Fitting an antibody to a charged, helical site on a dioxygenase LigA subunit

A surface that mixes charged and greasy side chains poses a chemical problem for an antibody. Nonpolar patches favor being covered, but polar groups buried alongside them lose their water and need new partners. The target here, a protein from Alphaproteobacteria containing an extradiol ring-cleavage dioxygenase LigAB LigA subunit domain, presents such a surface. All structures and binding effects described are computed predictions, with no experimental measurement behind them.

Target: MTDYWLNKLIFELQGPDGKDQWSNDRANVIARYPLLPEVKEALLQDDIGTLLPLMNPYLMRFFLLLLGHDDQQSIALLEKFQTDNDRERLNG

Starting antibody Fv: VH: EVQLQESGPSLVKPSQTLSLTCSVTGDSITGDSYSWIRKFPGNKLEYMGYIPSTGRTYYHPSLKSRISITRDTSKNQYYLQLNSVTTEDTATYYCASSRSHVWGAGTTVTVSS VL: DIVLTQSPATLSVTPGDSVSLSCRASQSISDFLHWYQQKSHESPRLLIKYADSLLSGIPSRFSGSGSGTDFTLSINSVETEDFGMYFCQQPFSDPYTFGGGTKLEIK

Predicted starting complex, target first:
Amino acid sequence: MTDYWLNKLIFELQGPDGKDQWSNDRANVIARYPLLPEVKEALLQDDIGTLLPLMNPYLMRFFLLLLGHDDQQSIALLEKFQTDNDRERLNG
Amino acid sequence: EVQLQESGPSLVKPSQTLSLTCSVTGDSITGDSYSWIRKFPGNKLEYMGYIPSTGRTYYHPSLKSRISITRDTSKNQYYLQLNSVTTEDTATYYCASSRSHVWGAGTTVTVSS
Amino acid sequence: DIVLTQSPATLSVTPGDSVSLSCRASQSISDFLHWYQQKSHESPRLLIKYADSLLSGIPSRFSGSGSGTDFTLSINSVETEDFGMYFCQQPFSDPYTFGGGTKLEIK
């Protein structure tokens, strides 16, 4: 299930100042949105395992690039995420 | 249950490198972020840095030139390396997990000639 | 650096008393304030995250409130296992910082 406020935050970071705000003032960006404590913590810690299942697929690649991964790294992380997600659905 | 335990030397000479290990049991370290925190004499706590499951390692700005936090997933361990120590680095060192909110018991390191 | 000032430095109480511990930030940190407990000869334990979110397994006599610069940890009817040190911590701005602590001790 996706998280509305997380997706709104990530979507709005695509604006012209978003990358700079995230790199220089991340906690202030997070504080503007009524996020759950678990989501705030995951955003501060770069916890993509918690965050990616809550994101719309169209934002996932942008988010990984925002975290400093290049295109090749982002593709590898997304492939691992899909594989792990498939295993969890089959197991549970 | 997740358990963390710090290990390493209790005495280090000034100018040497302090190396500590955090051993994690009860969960794989690939799914969590791990922090190093130290407590100075006088009960002052300092957040030294962390290594996330993915993404970038964070370091306290005052330590950035001499700290390294790394991991070995095959041994389920995290490491702290602090170069060029002085007596001001004398402290109890803790490792902690972010998801489970568990801290190790701590290891006291004295920096002295 | 954001300075977190905890008061009082020491609180002497009898079991059954209700108490409040203060943490004041030198600038607004929104609700980015965590509370830790550290008993003698133990490692710190996270009680409350983001000002008022009580962690699972922490007794309901603990609660947190505040945002901006003023934060409070409350213990309703202190029990003997509650004596020890309490620290606040902010993950809002680099460097992350802790307060100086409040010692809760038996009167």

Residues are numbered sequentially along each chain, without an antibody numbering scheme. Antibody residues are labelled heavy or light, and all others belong to the target.

At the start, the light chain covers helical residues: light Phe32 lies against Ala27, Ile30, Ala31 and Leu44, while light Asp31 and light Lys49 form salt bridges with Lys40 and Glu41. The heavy chain reaches from Leu44 through the acidic Asp46–Asp47 loop to Thr50. Each variant is built on, and compared with, the best design so far, called the reference.

Variant 1. Heavy Thr54 to Lys, in CDR-H2, underperforms the reference by a wide margin in silico. The threonine rests against Ile48, whereas the lysine variant cannot be placed reliably on the target. A long, charged side chain may suit this nonpolar neighbor poorly, though there are no dependable new contacts to confirm it.

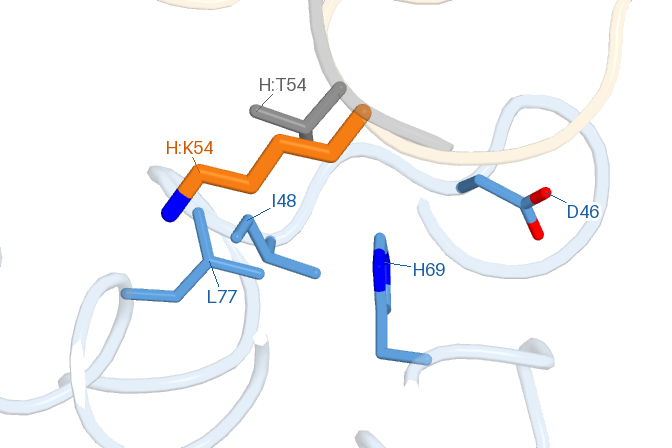
Heavy Thr54 to Lys, laid onto the reference pose near Asp46, Ile48 and His69, with the old side chain gray, the new one orange and target residues blue. These views use one predicted model apiece and draw its polar contacts as dashes; the text follows the consensus of the predictions, so the two can differ.

Variant 2. Heavy Pro52 to Ser and heavy Thr57 to Ile, both in CDR-H2, together outperform the reference in silico. The proline only grazes Gln45 and Asp46, but the serine sits against Asp46 and hydrogen-bonds to it. Heavy Ser53 and heavy Arg56 also gain hydrogen bonds to the backbone of Asp46 and Leu44, respectively. Position 57 makes no lasting contact with either side chain. A small hydroxyl beside a carboxylate is a plausible explanation, but the mutations are not tested separately. Both enter the reference.

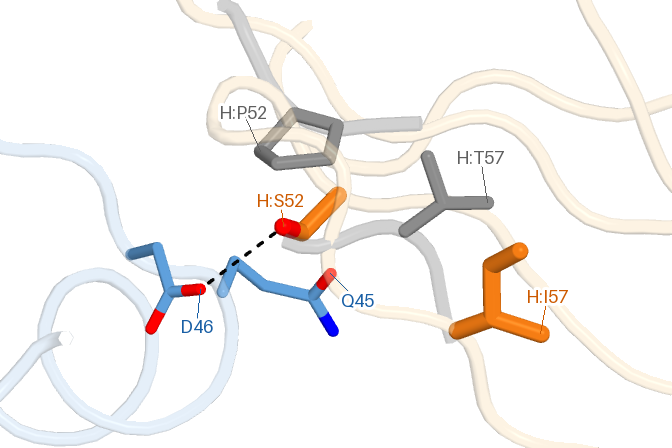
Heavy Pro52 to Ser and heavy Thr57 to Ile, with Gln45 and Asp46.

Variant 3. With heavy Gly31 to Ala in CDR-H1 and heavy Ser52 to Arg, the design underperforms in silico. Position 31 stays out of steady contact. The arginine replaces serine's hydrogen bond with a salt bridge to Asp46, but brings its positive charge near Arg26. Meanwhile, heavy Arg56 loses its own bridge to Asp46 and swaps its backbone partner from Leu44 to Leu67. The new salt bridge may simply displace an existing one while adding repulsion.

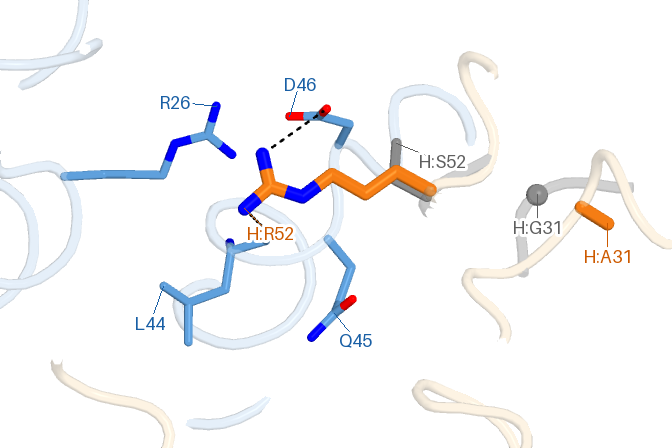
Heavy Ser52 to Arg and heavy Gly31 to Ala, with Arg26, Leu44, Gln45 and Asp46.

Variant 4. Light Tyr50 to Phe, in CDR-L2, outperforms the reference in silico. Removing the hydroxyl sacrifices a hydrogen bond to the Glu41 backbone, yet the ring keeps Pro37, Lys40 and Glu41 and adds Leu44. Heavy His101 gains a hydrogen bond to Glu41, and light Lys49 now leans against that residue. The plain ring apparently settles better among these side chains, whose carbon stems offer nonpolar surface even when their tips are charged. This variant becomes the reference.

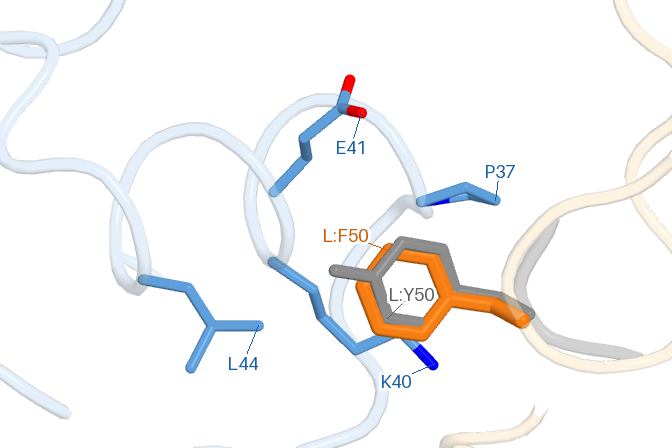
Light Tyr50 to Phe, with Pro37, Lys40, Glu41 and Leu44.

Variant 5. Light Phe32 to Leu, in CDR-L1, underperforms severely in silico. The phenylalanine spans Ala27, Ile30, Ala31, Lys40 and Leu44, and with leucine no trustworthy binding arrangement emerges. Hydrophobicity alone seems insufficient here, probably because it takes a broad, flat ring to cover the patch.

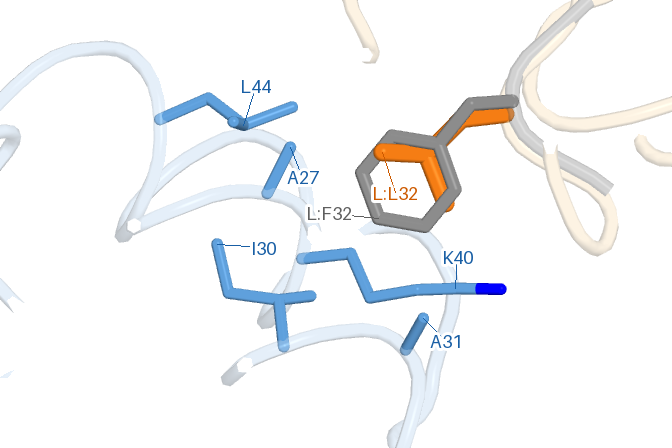
Light Phe32 to Leu, with Ala27, Ile30, Ala31, Lys40 and Leu44.

Variant 6. Combining light Phe50 to Tyr with light Phe92 to Trp, in CDR-L3, gives a design that greatly underperforms in silico. Tyrosine regains its backbone hydrogen bond but gives up Leu44, while light Phe32 loses Lys40 and light Lys49 loses its packing against Glu41. Tryptophan keeps Ala27 and Asn28 and adds Ala31. Undoing the previous gain likely explains part of the decline, and the tryptophan's share is unknown.

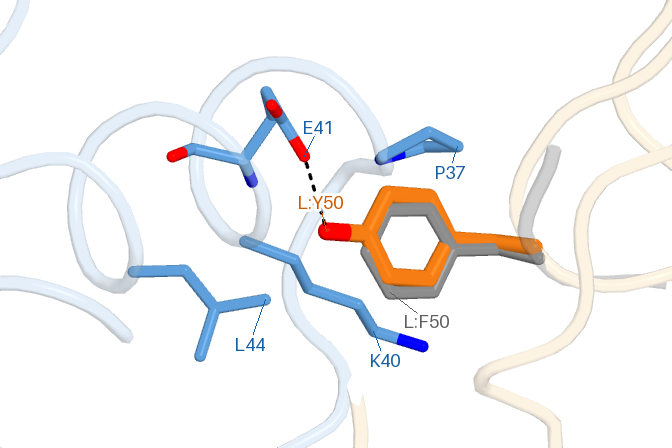
Light Phe50 to Tyr, with Pro37, Lys40, Glu41 and Leu44.

Variant 7. Heavy Tyr50 to Phe, in CDR-H2, performs on a par with the reference in silico and is not kept. Although this tyrosine hydrogen-bonds to the Leu44 backbone in the starting design, it only brushes Leu44 in the reference, as does phenylalanine. Its hydroxyl appears to have little left to do.

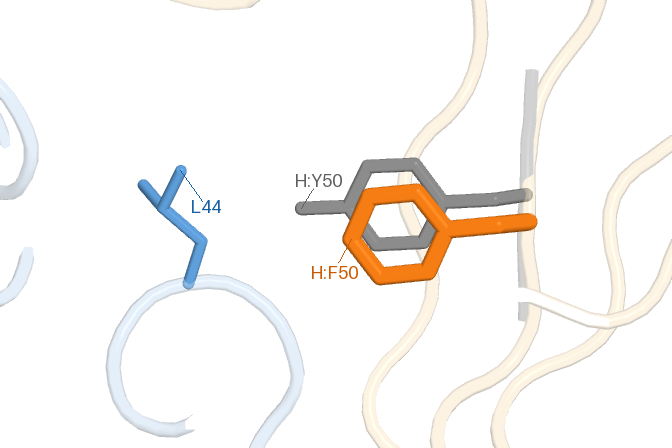
Heavy Tyr50 to Phe, with Leu44.

Variant 8. Light Phe50 to Gly with light Ser53 to Phe, both in CDR-L2, underperforms heavily in silico. The ring covering Pro37, Lys40, Glu41 and Leu44 disappears, a bulky one replaces the serine beside Pro37, and the complex can no longer be modelled with confidence. Lost packing, crowding or both could be responsible.

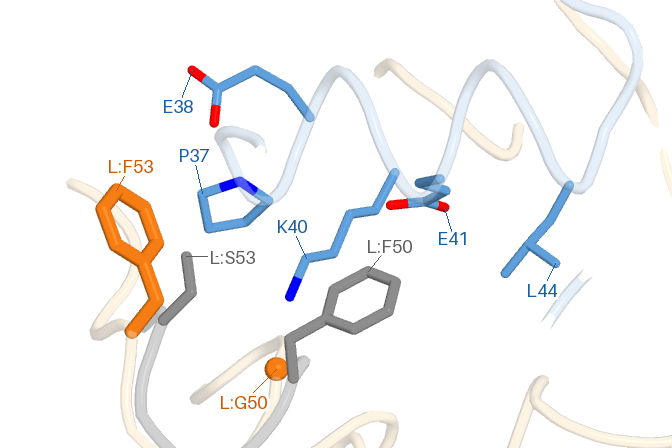
Light Phe50 to Gly and light Ser53 to Phe, with Pro37, Glu38, Lys40, Glu41 and Leu44.

Variant 9. Heavy Arg99 to Asn, in CDR-H3, leaves performance in silico about level, and the reference stands. Arginine lies along Asp47, forms a salt bridge with it and hydrogen-bonds to Thr50. Asparagine makes only a hydrogen bond to Asp47, and light Lys49 loses its packing on Glu41. The salt bridge thus seems dispensable, perhaps because pairing charges barely repays the cost of stripping away their water.

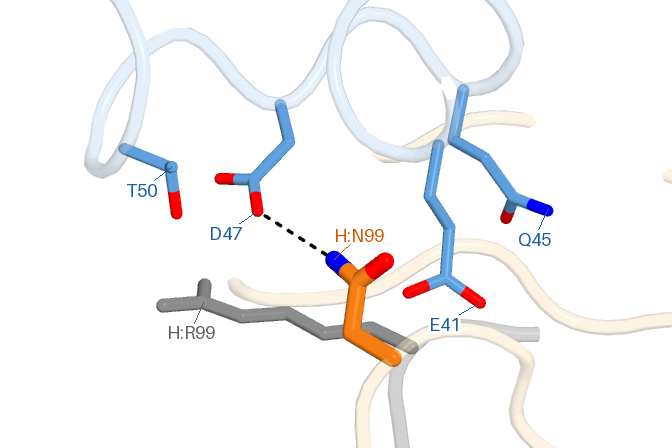
Heavy Arg99 to Asn, with Glu41, Gln45, Asp47 and Thr50.

Variant 10. Heavy Tyr50 to Arg roughly matches the reference in silico and is set aside. A glancing contact with Leu44 becomes an equally faint one with Gln45. Heavy Ser52 and heavy Thr54 both lose their hydrogen bonds to Asp46, and the contacts do not explain why this costs so little. It cautions against treating any one of those bonds as essential.

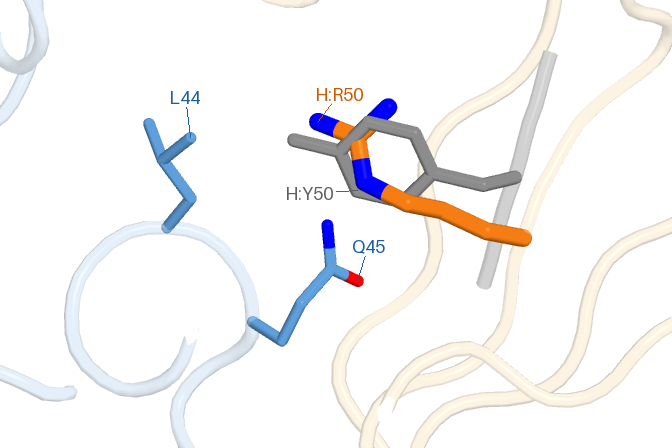
Heavy Tyr50 to Arg, with Leu44 and Gln45.

Variant 11. Light Phe92 to Tyr makes no appreciable difference in silico, so phenylalanine stays. Both rings lie on Ala27 and Asn28, and tyrosine adds a hydrogen bond to Asn28. That bond may merely replace one the asparagine would otherwise make with water.

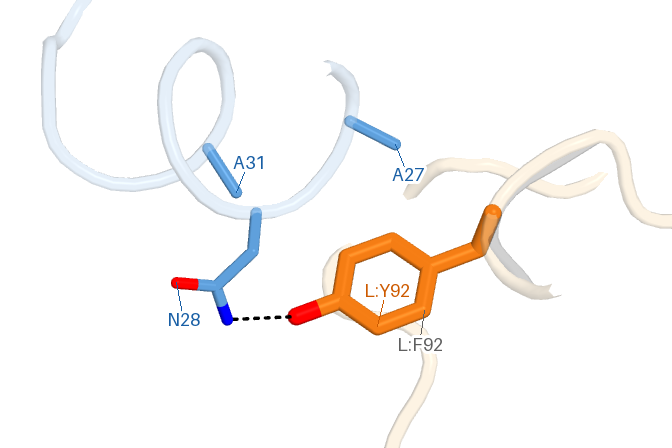
Light Phe92 to Tyr, with Ala27, Asn28 and Ala31.

Variant 12. Heavy Arg99 to Leu, paired with light Ser30 to Thr in CDR-L1, comes out about even in silico and is not adopted. Leucine trades arginine's polar bonds for packing against Glu41, Gln45 and Asp47. Threonine firms up a marginal contact with Ala31, and heavy Arg56 comes to rest on Arg26. Offsetting effects are possible, but position 99 again appears to manage without a charge.

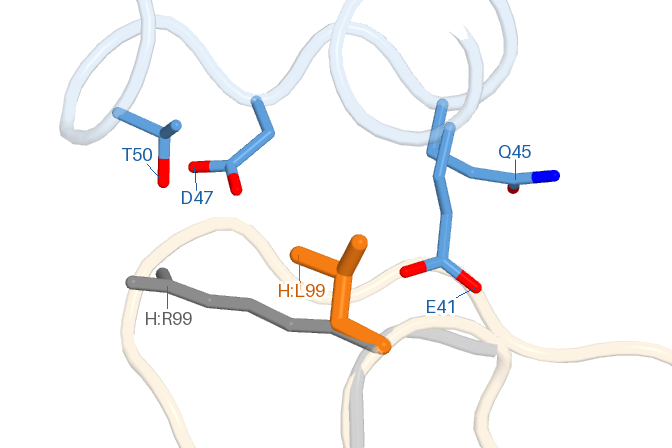
Heavy Arg99 to Leu, with Glu41, Gln45, Asp47 and Thr50.

Variant 13. Heavy Ser53 to Asn, in CDR-H2, together with light Phe92 to Ile underperforms in silico. Asparagine keeps the hydrogen bond to the Asp46 backbone and adds packing, while isoleucine still touches Ala27 and Asn28. Elsewhere, heavy Arg99 loses its bond to Thr50 and heavy Arg56 meets Arg26. These modest shifts do not clearly explain the decline, and neither mutation can be singled out.

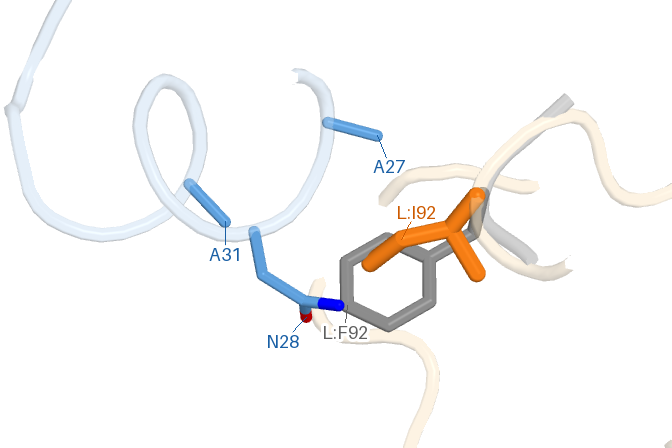
Light Phe92 to Ile, with Ala27, Asn28 and Ala31.

Variant 14. On its own, light Ser53 to Gly underperforms the reference in silico. Serine's contact with Pro37 vanishes. Light Lys49 and heavy Arg99 also lose packing against Glu41 and Asp47, respectively, although heavy Arg56 gains some on Asp46. Even a small side chain may help seat CDR-L2, and glycine's flexibility could loosen the loop further.

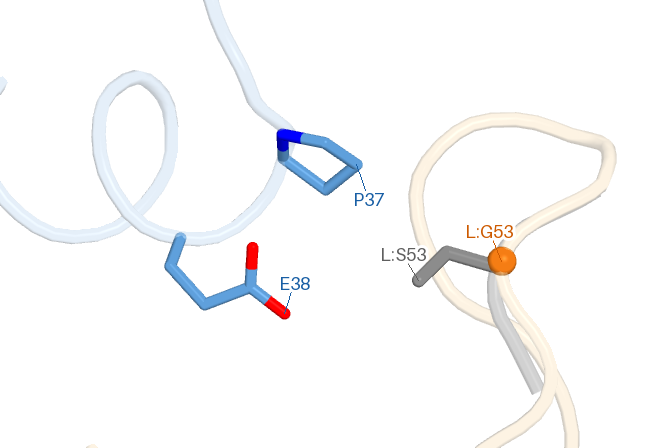
Light Ser53 to Gly, with Pro37 and Glu38.

Variant 15. Light Ile29 to Val, in CDR-L1, is essentially neutral in silico and is not carried forward. Neither side chain holds a contact with the target, so trimming one carbon presumably leaves the binding surface much as it is.

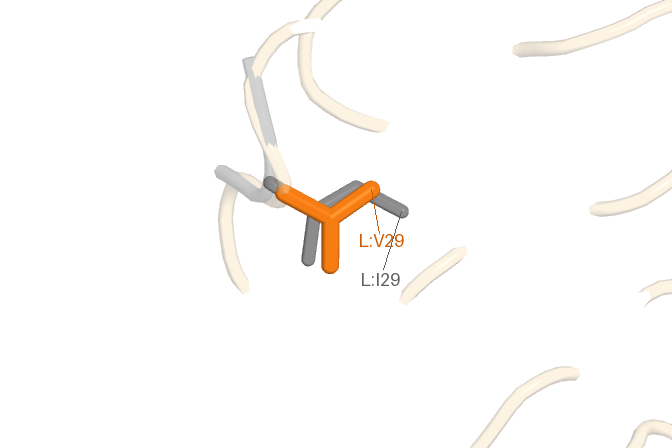
Light Ile29 to Val, with no target residue near enough to draw.

Variant 16. Heavy Ser98 to Lys, in CDR-H3, combined with light Phe50 to Asn sharply underperforms in silico. In the reference, the serine sits against Gln45 and the phenylalanine covers Pro37, Lys40, Glu41 and Leu44. The variant finds no convincing position on the target. As in variant 8, removing this ring accompanies a large decline, but the long lysine could also be responsible.

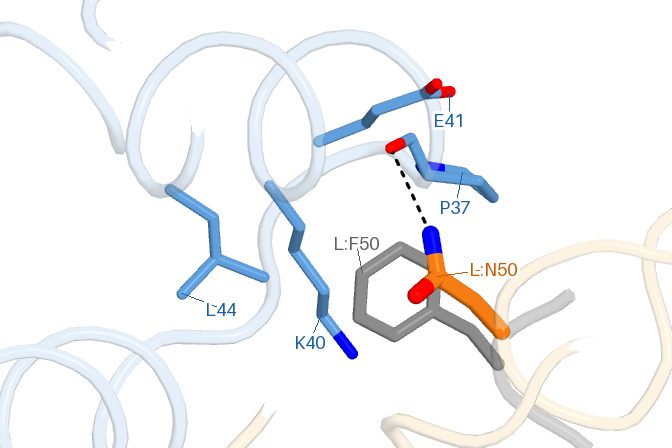
Light Phe50 to Asn, with Pro37, Lys40, Glu41 and Leu44.

Variant 17. The pairing of heavy Thr54 to Phe and heavy Arg99 to Tyr underperforms in silico. Threonine, which in the reference hydrogen-bonds to Asp46 and touches His69, gives way to a ring lying on Ile48. Heavy Ser52 and heavy Ser53 lose their bonds to Asp46 too, though heavy Tyr50 regains the Leu44 backbone. The new tyrosine packs against Ala42 and Asp47 without arginine's polar bonds. Since position 99 tolerates other changes, a disturbed CDR-H2 is the likelier cause, but this remains an inference.

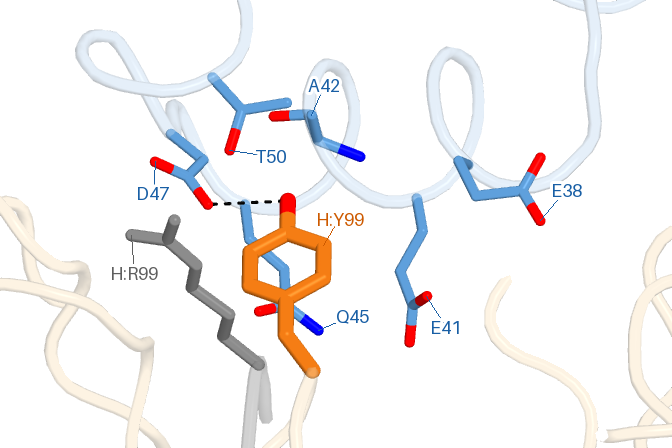
Heavy Arg99 to Tyr, with Glu41, Ala42, Gln45, Asp47 and Thr50.

The best design overall is variant 4, which carries heavy Pro52 to Ser, heavy Thr57 to Ile and light Tyr50 to Phe. It outperforms the starting antibody in silico, and its interface is predicted with confidence.

Final antibody Fv: VH: EVQLQESGPSLVKPSQTLSLTCSVTGDSITGDSYSWIRKFPGNKLEYMGYISSTGRIYYHPSLKSRISITRDTSKNQYYLQLNSVTTEDTATYYCASSRSHVWGAGTTVTVSS VL: DIVLTQSPATLSVTPGDSVSLSCRASQSISDFLHWYQQKSHESPRLLIKFADSLLSGIPSRFSGSGSGTDFTLSINSVETEDFGMYFCQQPFSDPYTFGGGTKLEIK

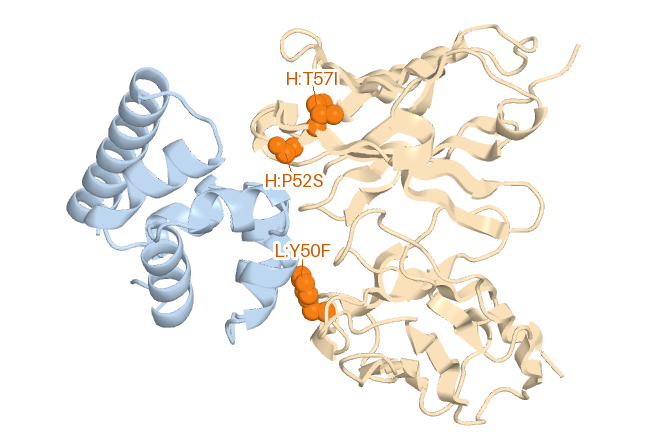
The whole final complex, with the target pale blue, the antibody pale orange and side chains that differ from the start as orange spheres.

For this target, the predictions favor aromatic rings over the helices and small polar side chains along the acidic loop. Light Phe32 and light Phe50 appear to carry the nonpolar interface, meeting at Lys40 and Leu44. Leucine is a poor substitute at light 32, and phenylalanine is preferred to tyrosine at light 50. Light 53 does better with serine than glycine beside Pro37, while light 92 accepts phenylalanine or tyrosine. Light Asp31 and light Lys49 supply complementary charges for Lys40 and for Glu38 and Glu41, although neither is varied.

On the heavy chain, the favored arrangement surrounds Asp46 with Ser52, Ser53 and Thr54, backed by a salt bridge from heavy Arg56. Heavy 50 and heavy 99 are more forgiving. The predictions argue against lysine at heavy 54 and, less certainly because the mutations come in pairs, against bulky replacements across heavy 52 to 54 or removal of the ring at light 50. An extra hydrogen bond or salt bridge is not in itself a predicted gain, particularly when it disturbs packing or brings a positive charge close to Arg26.